Mutating a minibinder against a Rhodobacterales AAA family ATPase

The target is an AAA family ATPase from Rhodobacterales, possibly a single domain of it.

Target sequence: MATAPVIHIGGWPGVGKMTIGRIVAEKLGGRLIHNHLMLDAARAIYARNTPESVEMRGDVRNAILSHARRLPKEVPIVFTDALADEPAAVPLFQPTLDFAKSRNAQLHLFVLDASVQENQRRLREPGRIGGSKLTDPDVLAAIRSSEELFVPETAIVLDVTDLTAEAAAAVICQHVEQAHG

Starting binder sequence: MMSEQARYYFENRRLREELQRRMEQARAAGDPEALAVAAELYAVLYGHFDDHHYRESVEYVRKELS

Modelled complex:
């Protein structure tokens, strides 16, 4: 029997990655490993944006991946991340590639895009207020004007400007089921 | 007019570019100690977009470079 798929959902901050990723995991009967699991753990110990915090984020990721590798082969695994397209993105993405290979699983790569206006609207949704998430639309505008999003070569870029989270998740699940099945 | 956090984002980006230049210089000079220092500070500035505390990264790096 084939191992269940590994899915990676990238995209701009505030575009809906976590919400969409959660729905995908629910529909597939899998697990969501979102980027804030690592970020929040490190923040509990070290001051933000210090070398120690960076090191701990990597250590936590490795521990999570080690245990996730032991999940039954029938369990799909969904990751989310938001990386700028710079040389540093490659080593940060490599553990996802290695993980899928270690499970002998197909890796499905999606990058969520939206118009700047819709991205800013989503940024202000009530569920994002507080905590560590980006909520400042001026910072988002600066990012959108100054950065390129890391898009792995085989990734499907999905424009979610006019899609609900449920509709976007359904599109992702359809792609995964067609390719996997 | 840009918010205070957006100004810190642009300073973060400027510092990332400066540290990239320092890494290039250290590699060309065969100076692994300088490379390690620049790479460490770059890693503080280069975060996942989901971790967007740009003031903190800028303040940390400015202190280390001062």

Every structure and binding outcome here comes from prediction rather than measurement.

Problem. If Y9F were adopted in the starting binder, would it be worth keeping for binding?

Solution. Not especially; predicted binding barely changes, and the start remains the running best. On the binder's first helix, Y9 lies against target A142, I143, S146 and E147 and hydrogen bonds to E147. Phenylalanine loses that bond but covers the same residues, suggesting that the ring matters more than its hydroxyl.

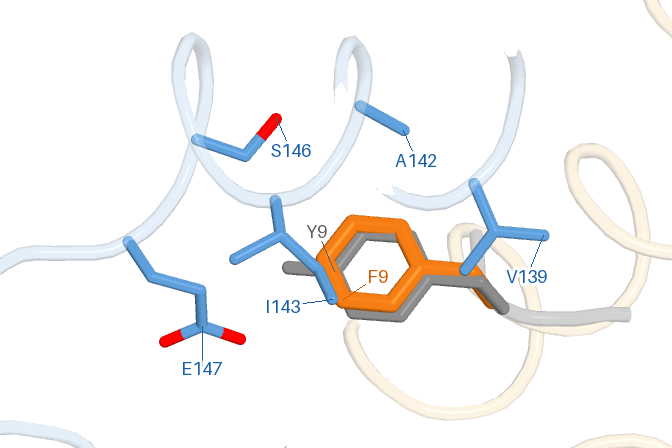
Y9F near target A142, I143, S146 and E147, with the old side chain gray, the new one orange and target residues blue. Throughout, dashed lines are the polar contacts of just the one model drawn; the text follows the consensus of the predictions, so the two can differ.

Problem. Do Y42G and H48T together tend to improve or spoil binding?

Solution. They are predicted to spoil it, so both are dropped. Binder Y42, on the second helix, hydrogen bonds to target E86 and rests on A88, while glycine makes no lasting contact. In the following loop, binder H48 hydrogen bonds to target N35 and D81, whereas threonine only touches L39. Either loss could explain the decline.

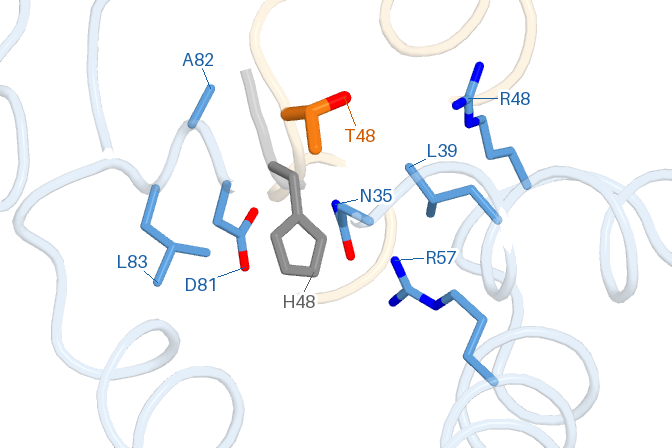
H48T beside target N35, L39, D81 and L83.

Problem. How does combining Y9S with S57E change affinity for the target?

Solution. It probably lowers it greatly in the prediction, and the mutant is discarded. Serine removes the binder ring that covered target A142, I143, S146 and E147. Glutamate adds length and charge where binder S57, on the third helix, touched target N49. The mutant cannot be placed on the target with confidence, so its contacts are unknown and neither mutation can be singled out.

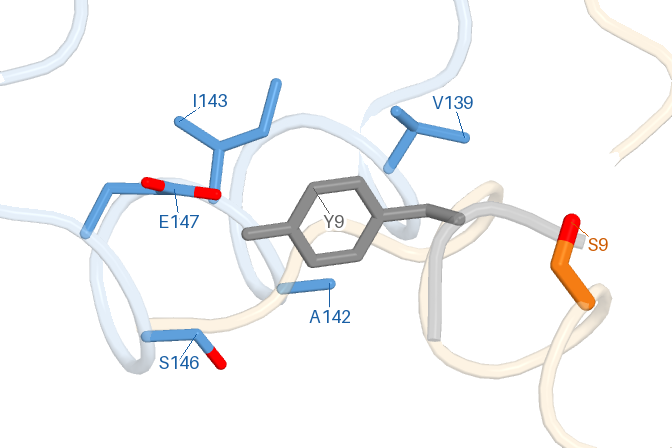
Y9S near target A142, I143, S146 and E147, with the mutant laid onto the earlier design's pose.

Problem. Would H48S and D50S be worth adopting together?

Solution. No, predicted binding declines, and the running best stands. Binder S48 only grazes target N35, without the histidine's hydrogen bonds to N35 and D81. In the same loop, binder D50 formed a salt bridge with target K17, while its replacement touches S132 instead. The serines plausibly lack the reach and charge that these polar partners call for.

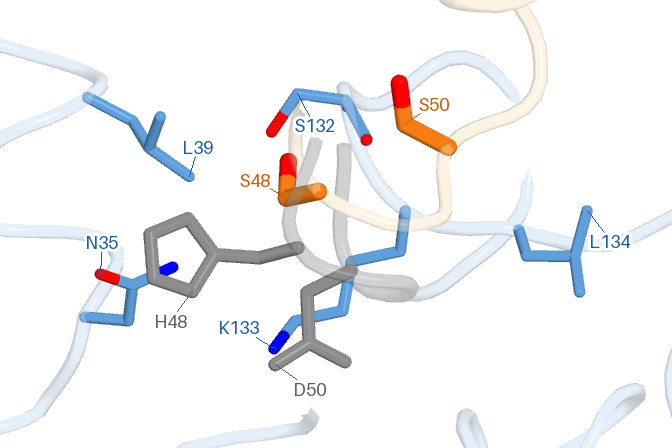
H48S and D50S near target N35, L39 and S132 to L134, with the old binder laid onto the new pose.

Problem. Is R16K with D51Y likely to help or hurt binding?

Solution. The pair is predicted to hurt it badly and is rejected. On the first helix, binder R16 bridges to both target E86 and E147, but lysine holds only E86. In the loop, binder D51 touched target L39 and paired with R57, whereas tyrosine merely brushes S132, K133 and L134. Each mutation gives up a charge pairing, so the blame cannot be divided.

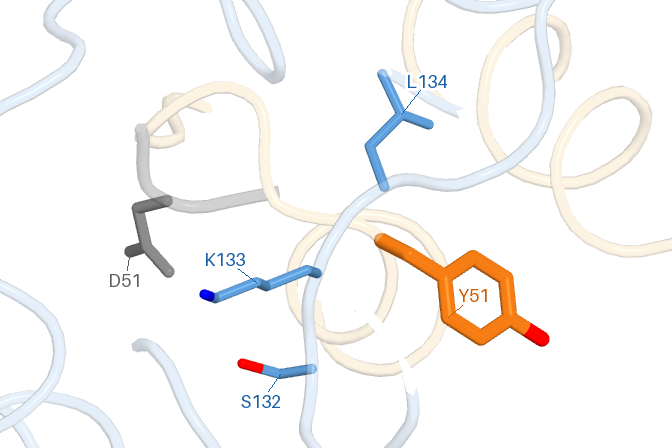
D51Y beside target S132, K133 and L134, with the old binder laid onto the new pose.

Problem. What does Y46V do to affinity?

Solution. It probably leaves predicted affinity unchanged, and Y46 stays. This binder loop tyrosine hydrogen bonds to the backbone of target A84 and lies against A84, E86, A88 and L92. Valine still touches E86 and A88, and its backbone bonds to target N49. The new bond may offset the losses, or the large ring may matter less than its contacts suggest.

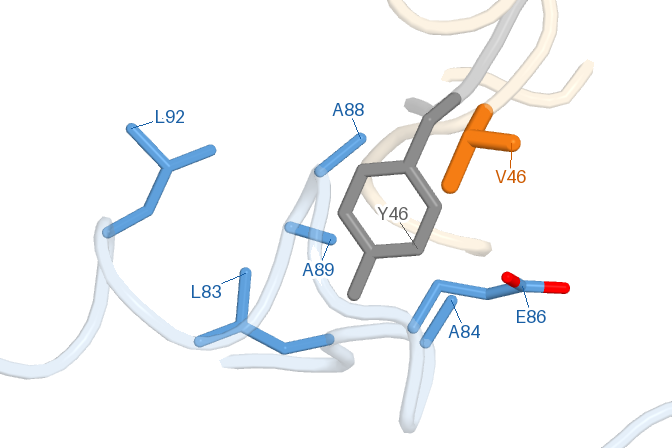
Y46V beside target A84, E86, A88 and L92.

Problem. If F49H were adopted, would binding benefit?

Solution. Not especially; modelled binding hardly moves, so it is not kept. Binder F49 reaches from the loop into a largely nonpolar pocket of target W12, P13, A82, L83, A84, I143, E147 and L149. Histidine touches only P13, A84, I143 and E147, but preserves the backbone hydrogen bond to A82. Filling the whole pocket seems unnecessary.

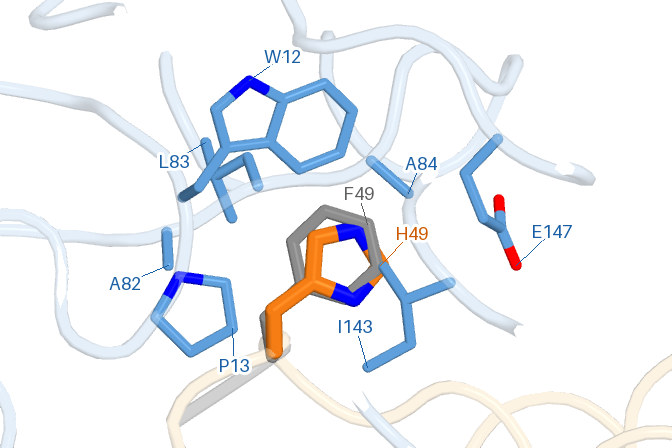
F49H among target W12, P13, A82, A84, I143 and E147.

Problem. Do F10Y and Y42D together tend to improve or spoil binding?

Solution. They are expected to spoil it, and neither is carried forward. At binder position 10, on the first helix, tyrosine rests on target A142 as phenylalanine did. Binder D42 loses the tyrosine's hold on target E86 and A88 and may be repelled by that glutamate. Both mutants lacking Y42 fare worse, which casts suspicion on its loss, though each carries another mutation.

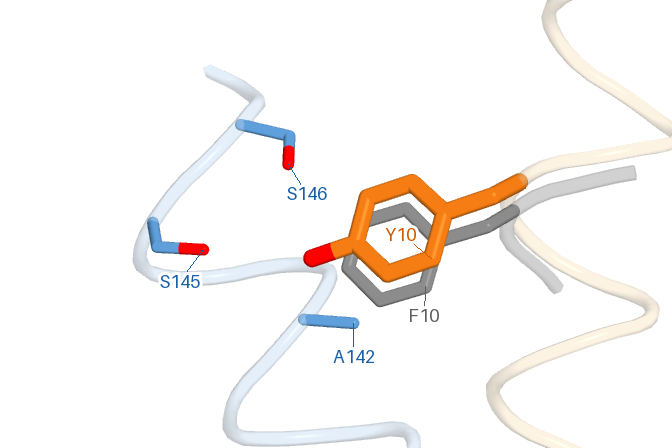
F10Y beside target A142, S145 and S146.

Problem. How do E17K and H48N together change affinity?

Solution. They probably raise predicted affinity, and this mutant becomes the running best. Binder E17, on the first helix, had no stable contact, but lysine there forms a salt bridge with target E86, to which binder Q20 now also hydrogen bonds. Binder N48 keeps the bonds to target N35 and D81 that threonine and serine lost, and touches L39 and A82 in place of L83. Better charge matching and a snugger polar fit are both plausible, and the gain belongs to the pair.

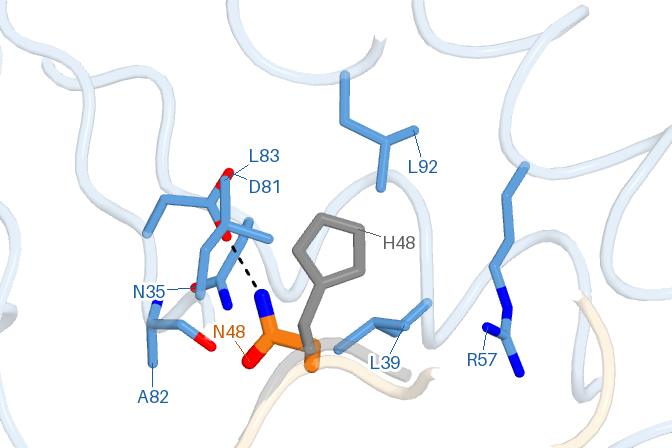
H48N beside target N35, L39, D81, A82 and L83.

Problem. Would F10L and Y54F be worth adding to the running best?

Solution. Not especially; predicted binding stays about level, and the pair is set aside. Binder L10 meets target A142 just as phenylalanine did. On the third helix, binder Y54 touches target V139 and I143, while phenylalanine keeps only V139. These nonpolar contacts appear to tolerate modest changes of shape.

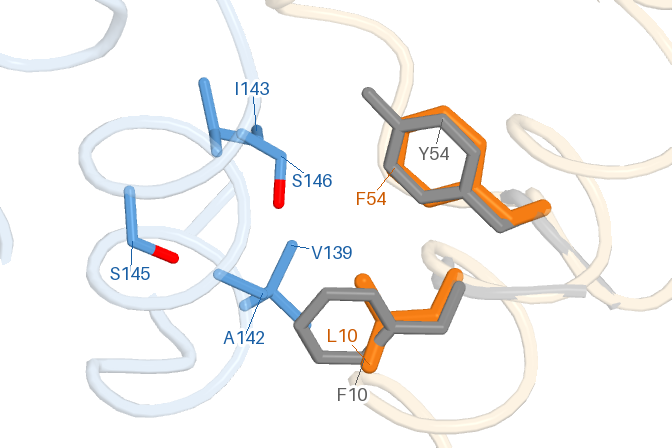
F10L and Y54F near target V139, A142 and I143.

Problem. Are Y46L and F49W together likely to help or hurt?

Solution. They seem to do neither to predicted binding and are not kept. Binder L46 loses the hydrogen bond to target A84 and only skims E86, A88 and L92. Binder W49 touches the same pocket residues as phenylalanine but lacks the backbone bond to target A82. The extra bulk shows no benefit, although opposing effects could be cancelling.

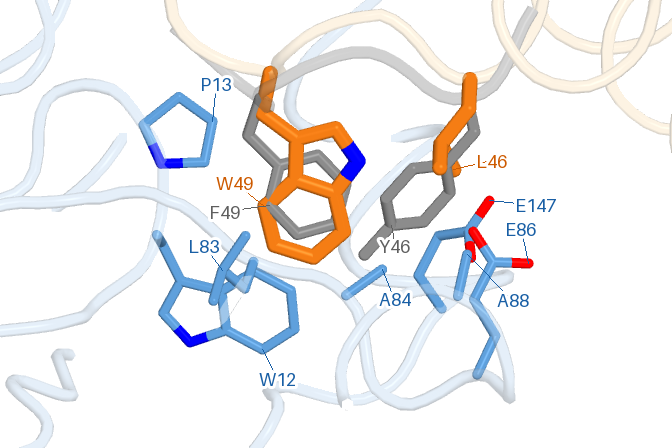
Y46L and F49W near target W12, P13, A84, E86 and A88.

Problem. What does F49L do to affinity?

Solution. It probably raises predicted affinity, and the mutant becomes the running best, retaining E17K and H48N. Binder L49 keeps contact with target W12, P13, A82, L83 and A84, along with the backbone bond to A82, but gives up I143, E147 and L149. The contacts alone do not explain the gain. Since neither histidine nor the tryptophan mutant helped, a compact, branched hydrophobe may sit more comfortably here than a ring.

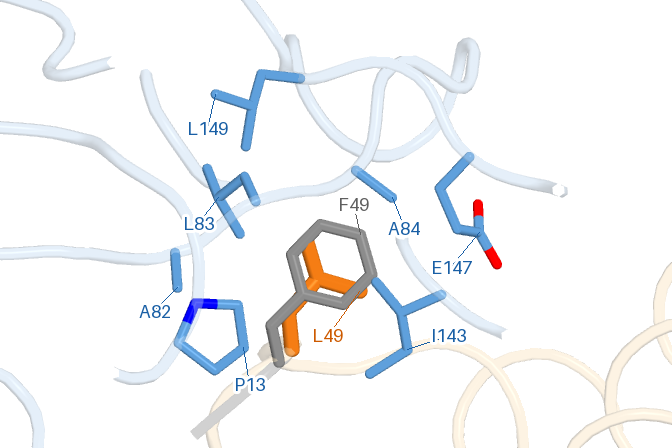
F49L among target P13, A82, L83, A84, I143 and L149.

Problem. If D50N were adopted, would it be worth keeping?

Solution. No, computed binding declines, and D50 stays. In the running best, this binder aspartate forms a salt bridge with target K17, hydrogen bonds to N35 and touches H36 and A82. Asparagine hydrogen bonds to target K17 and N35, but loses the charge pairing and the other contacts. Because the side chains are so similar in shape, the negative charge is the likely difference, consistent with the earlier D50S mutant.

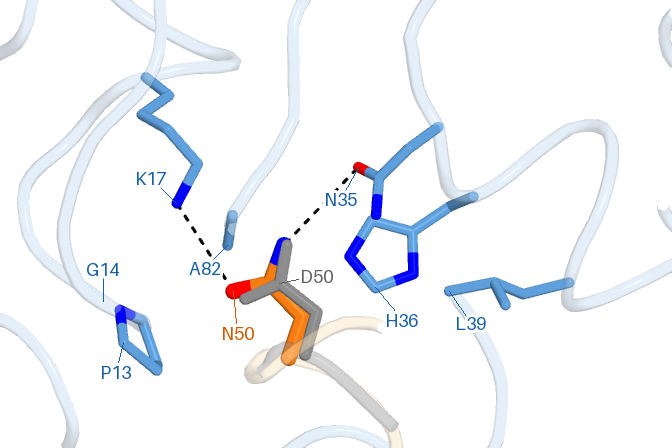
D50N beside target K17, N35, H36 and A82.

Problem. Do Q5K and E56S together tend to improve or spoil binding?

Solution. They appear to do neither in the prediction, so the running best stands. Near the binder's N terminus, glutamine and lysine alike only graze target D136 and V139. Binder E56 brushed target R48 and N49, and serine makes a hydrogen bond to that asparagine, while binder S3 loses its bond to target D136. These peripheral exchanges seem to count for little overall.

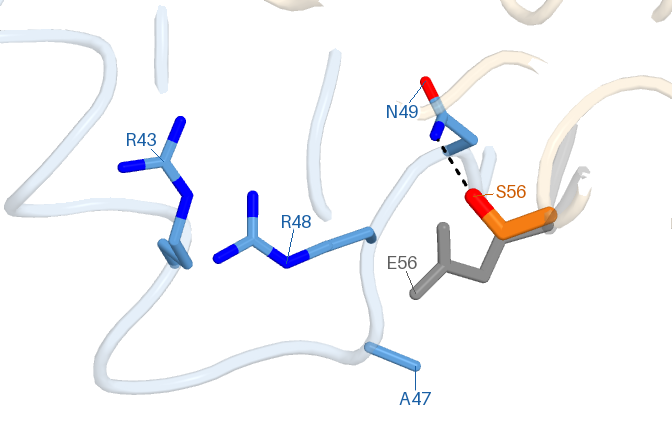
E56S near target R43, A47, R48 and N49.

Problem. How does Y60E change affinity?

Solution. It probably leaves predicted affinity where it was, and Y60 is retained. On the binder's third helix, the tyrosine rests on target P51, and glutamate touches both T50 and P51. Accepting such different side chains suggests an exposed site with little chemical preference.

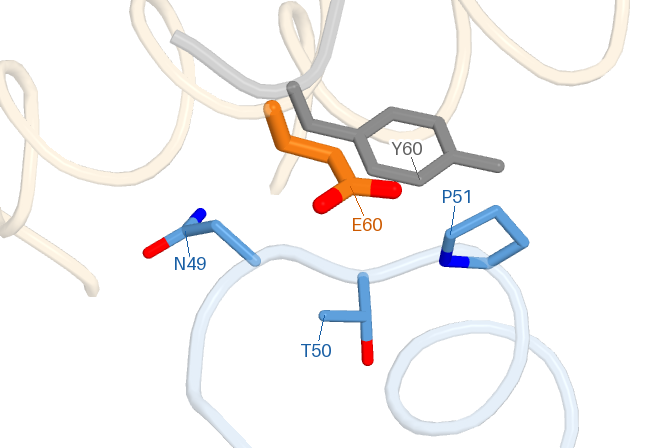
Y60E beside target N49, T50 and P51.

Problem. Would M2P and E56N be worth adopting together?

Solution. Not especially; expected binding barely shifts, and both are left out. At binder position 2, proline is as marginal to target D138 as methionine was. Binder N56 gains a hydrogen bond to the backbone of target R48. As in the E56S mutant, a new bond at this edge brings no evident reward, perhaps because water satisfies those groups equally well.

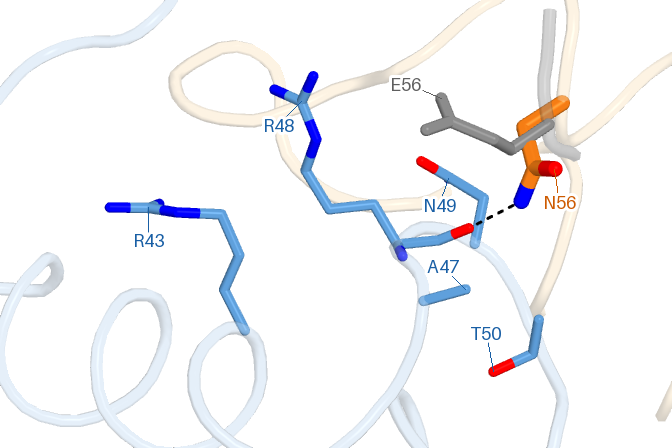
E56N near target A47, R48, N49 and T50.

Problem. Is R16H likely to help or hurt binding?

Solution. It is predicted to hurt, so R16 stays. The binder arginine's salt bridges to target E86 and E147 give way to a hydrogen bond with E86. Binder R13 picks up a bridge to E86 but lets go of target S146, and binder Q20 loses its bond to E86. Arginine's long, broadly charged side chain probably suits the span between the glutamates, which neither histidine nor the earlier lysine covers.

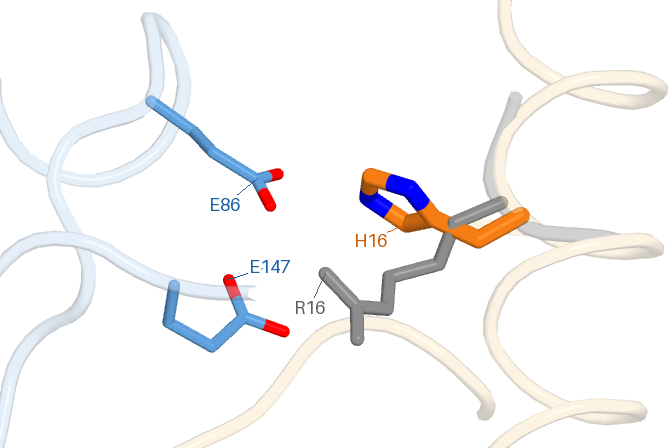
R16H beside target E86 and E147.

Problem. How do F10L and H53Y together change affinity?

Solution. They probably raise predicted affinity, and both are kept. Binder L10 preserves the contact with target A142. In the loop, binder H53 made a backbone hydrogen bond to target N49, whereas tyrosine lies against target R43, where an aromatic ring can suit the flat, charged end of arginine. Since F10L made no evident difference alongside Y54F, H53Y is the likelier contributor, but it is never tested alone.

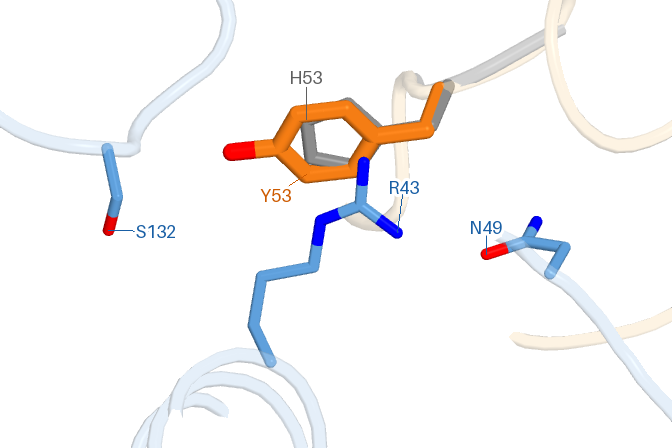
H53Y near target R43, N49 and S132.

This mutant is the best overall. It carries F10L, E17K, H48N, F49L and H53Y, has a confidently modelled interface, and is predicted to bind far better than the start.

Final binder sequence: MMSEQARYYLENRRLRKELQRRMEQARAAGDPEALAVAAELYAVLYGNLDDHYYRESVEYVRKELS

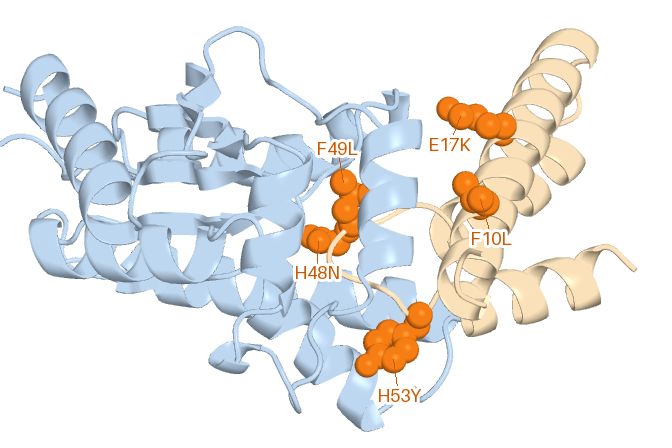
The whole final complex, with the target pale blue, the binder pale orange and side chains that differ from the start as orange spheres.

The predictions favor a binder whose central loop matches the target residue by residue. Binder position 48 suits an asparagine bonding to target N35 and D81, position 49 a leucine against W12, P13 and A82 to A84, and position 50 an aspartate facing target K17. The best design also keeps binder D51 paired with target R57 and sets Y53 against target R43, though evidence for these comes only from paired mutations.

On the binder's first helix, the predictions favor positive charge toward target E86 and E147, most clearly arginine at 16, supported by R13 and K17. They also appear to favor a ring at binder position 9, over target A142 to E147, and tyrosine at 42, beside target E86 and A88. Binder positions 2, 5, 10, 46, 54, 56 and 60 seem tolerant of the changes tried. The predictions argue against neutralizing binder D50 or replacing R16 and, less directly, against serine or threonine at 48, tyrosine at 51, glycine or aspartate at 42, and Y9S combined with S57E.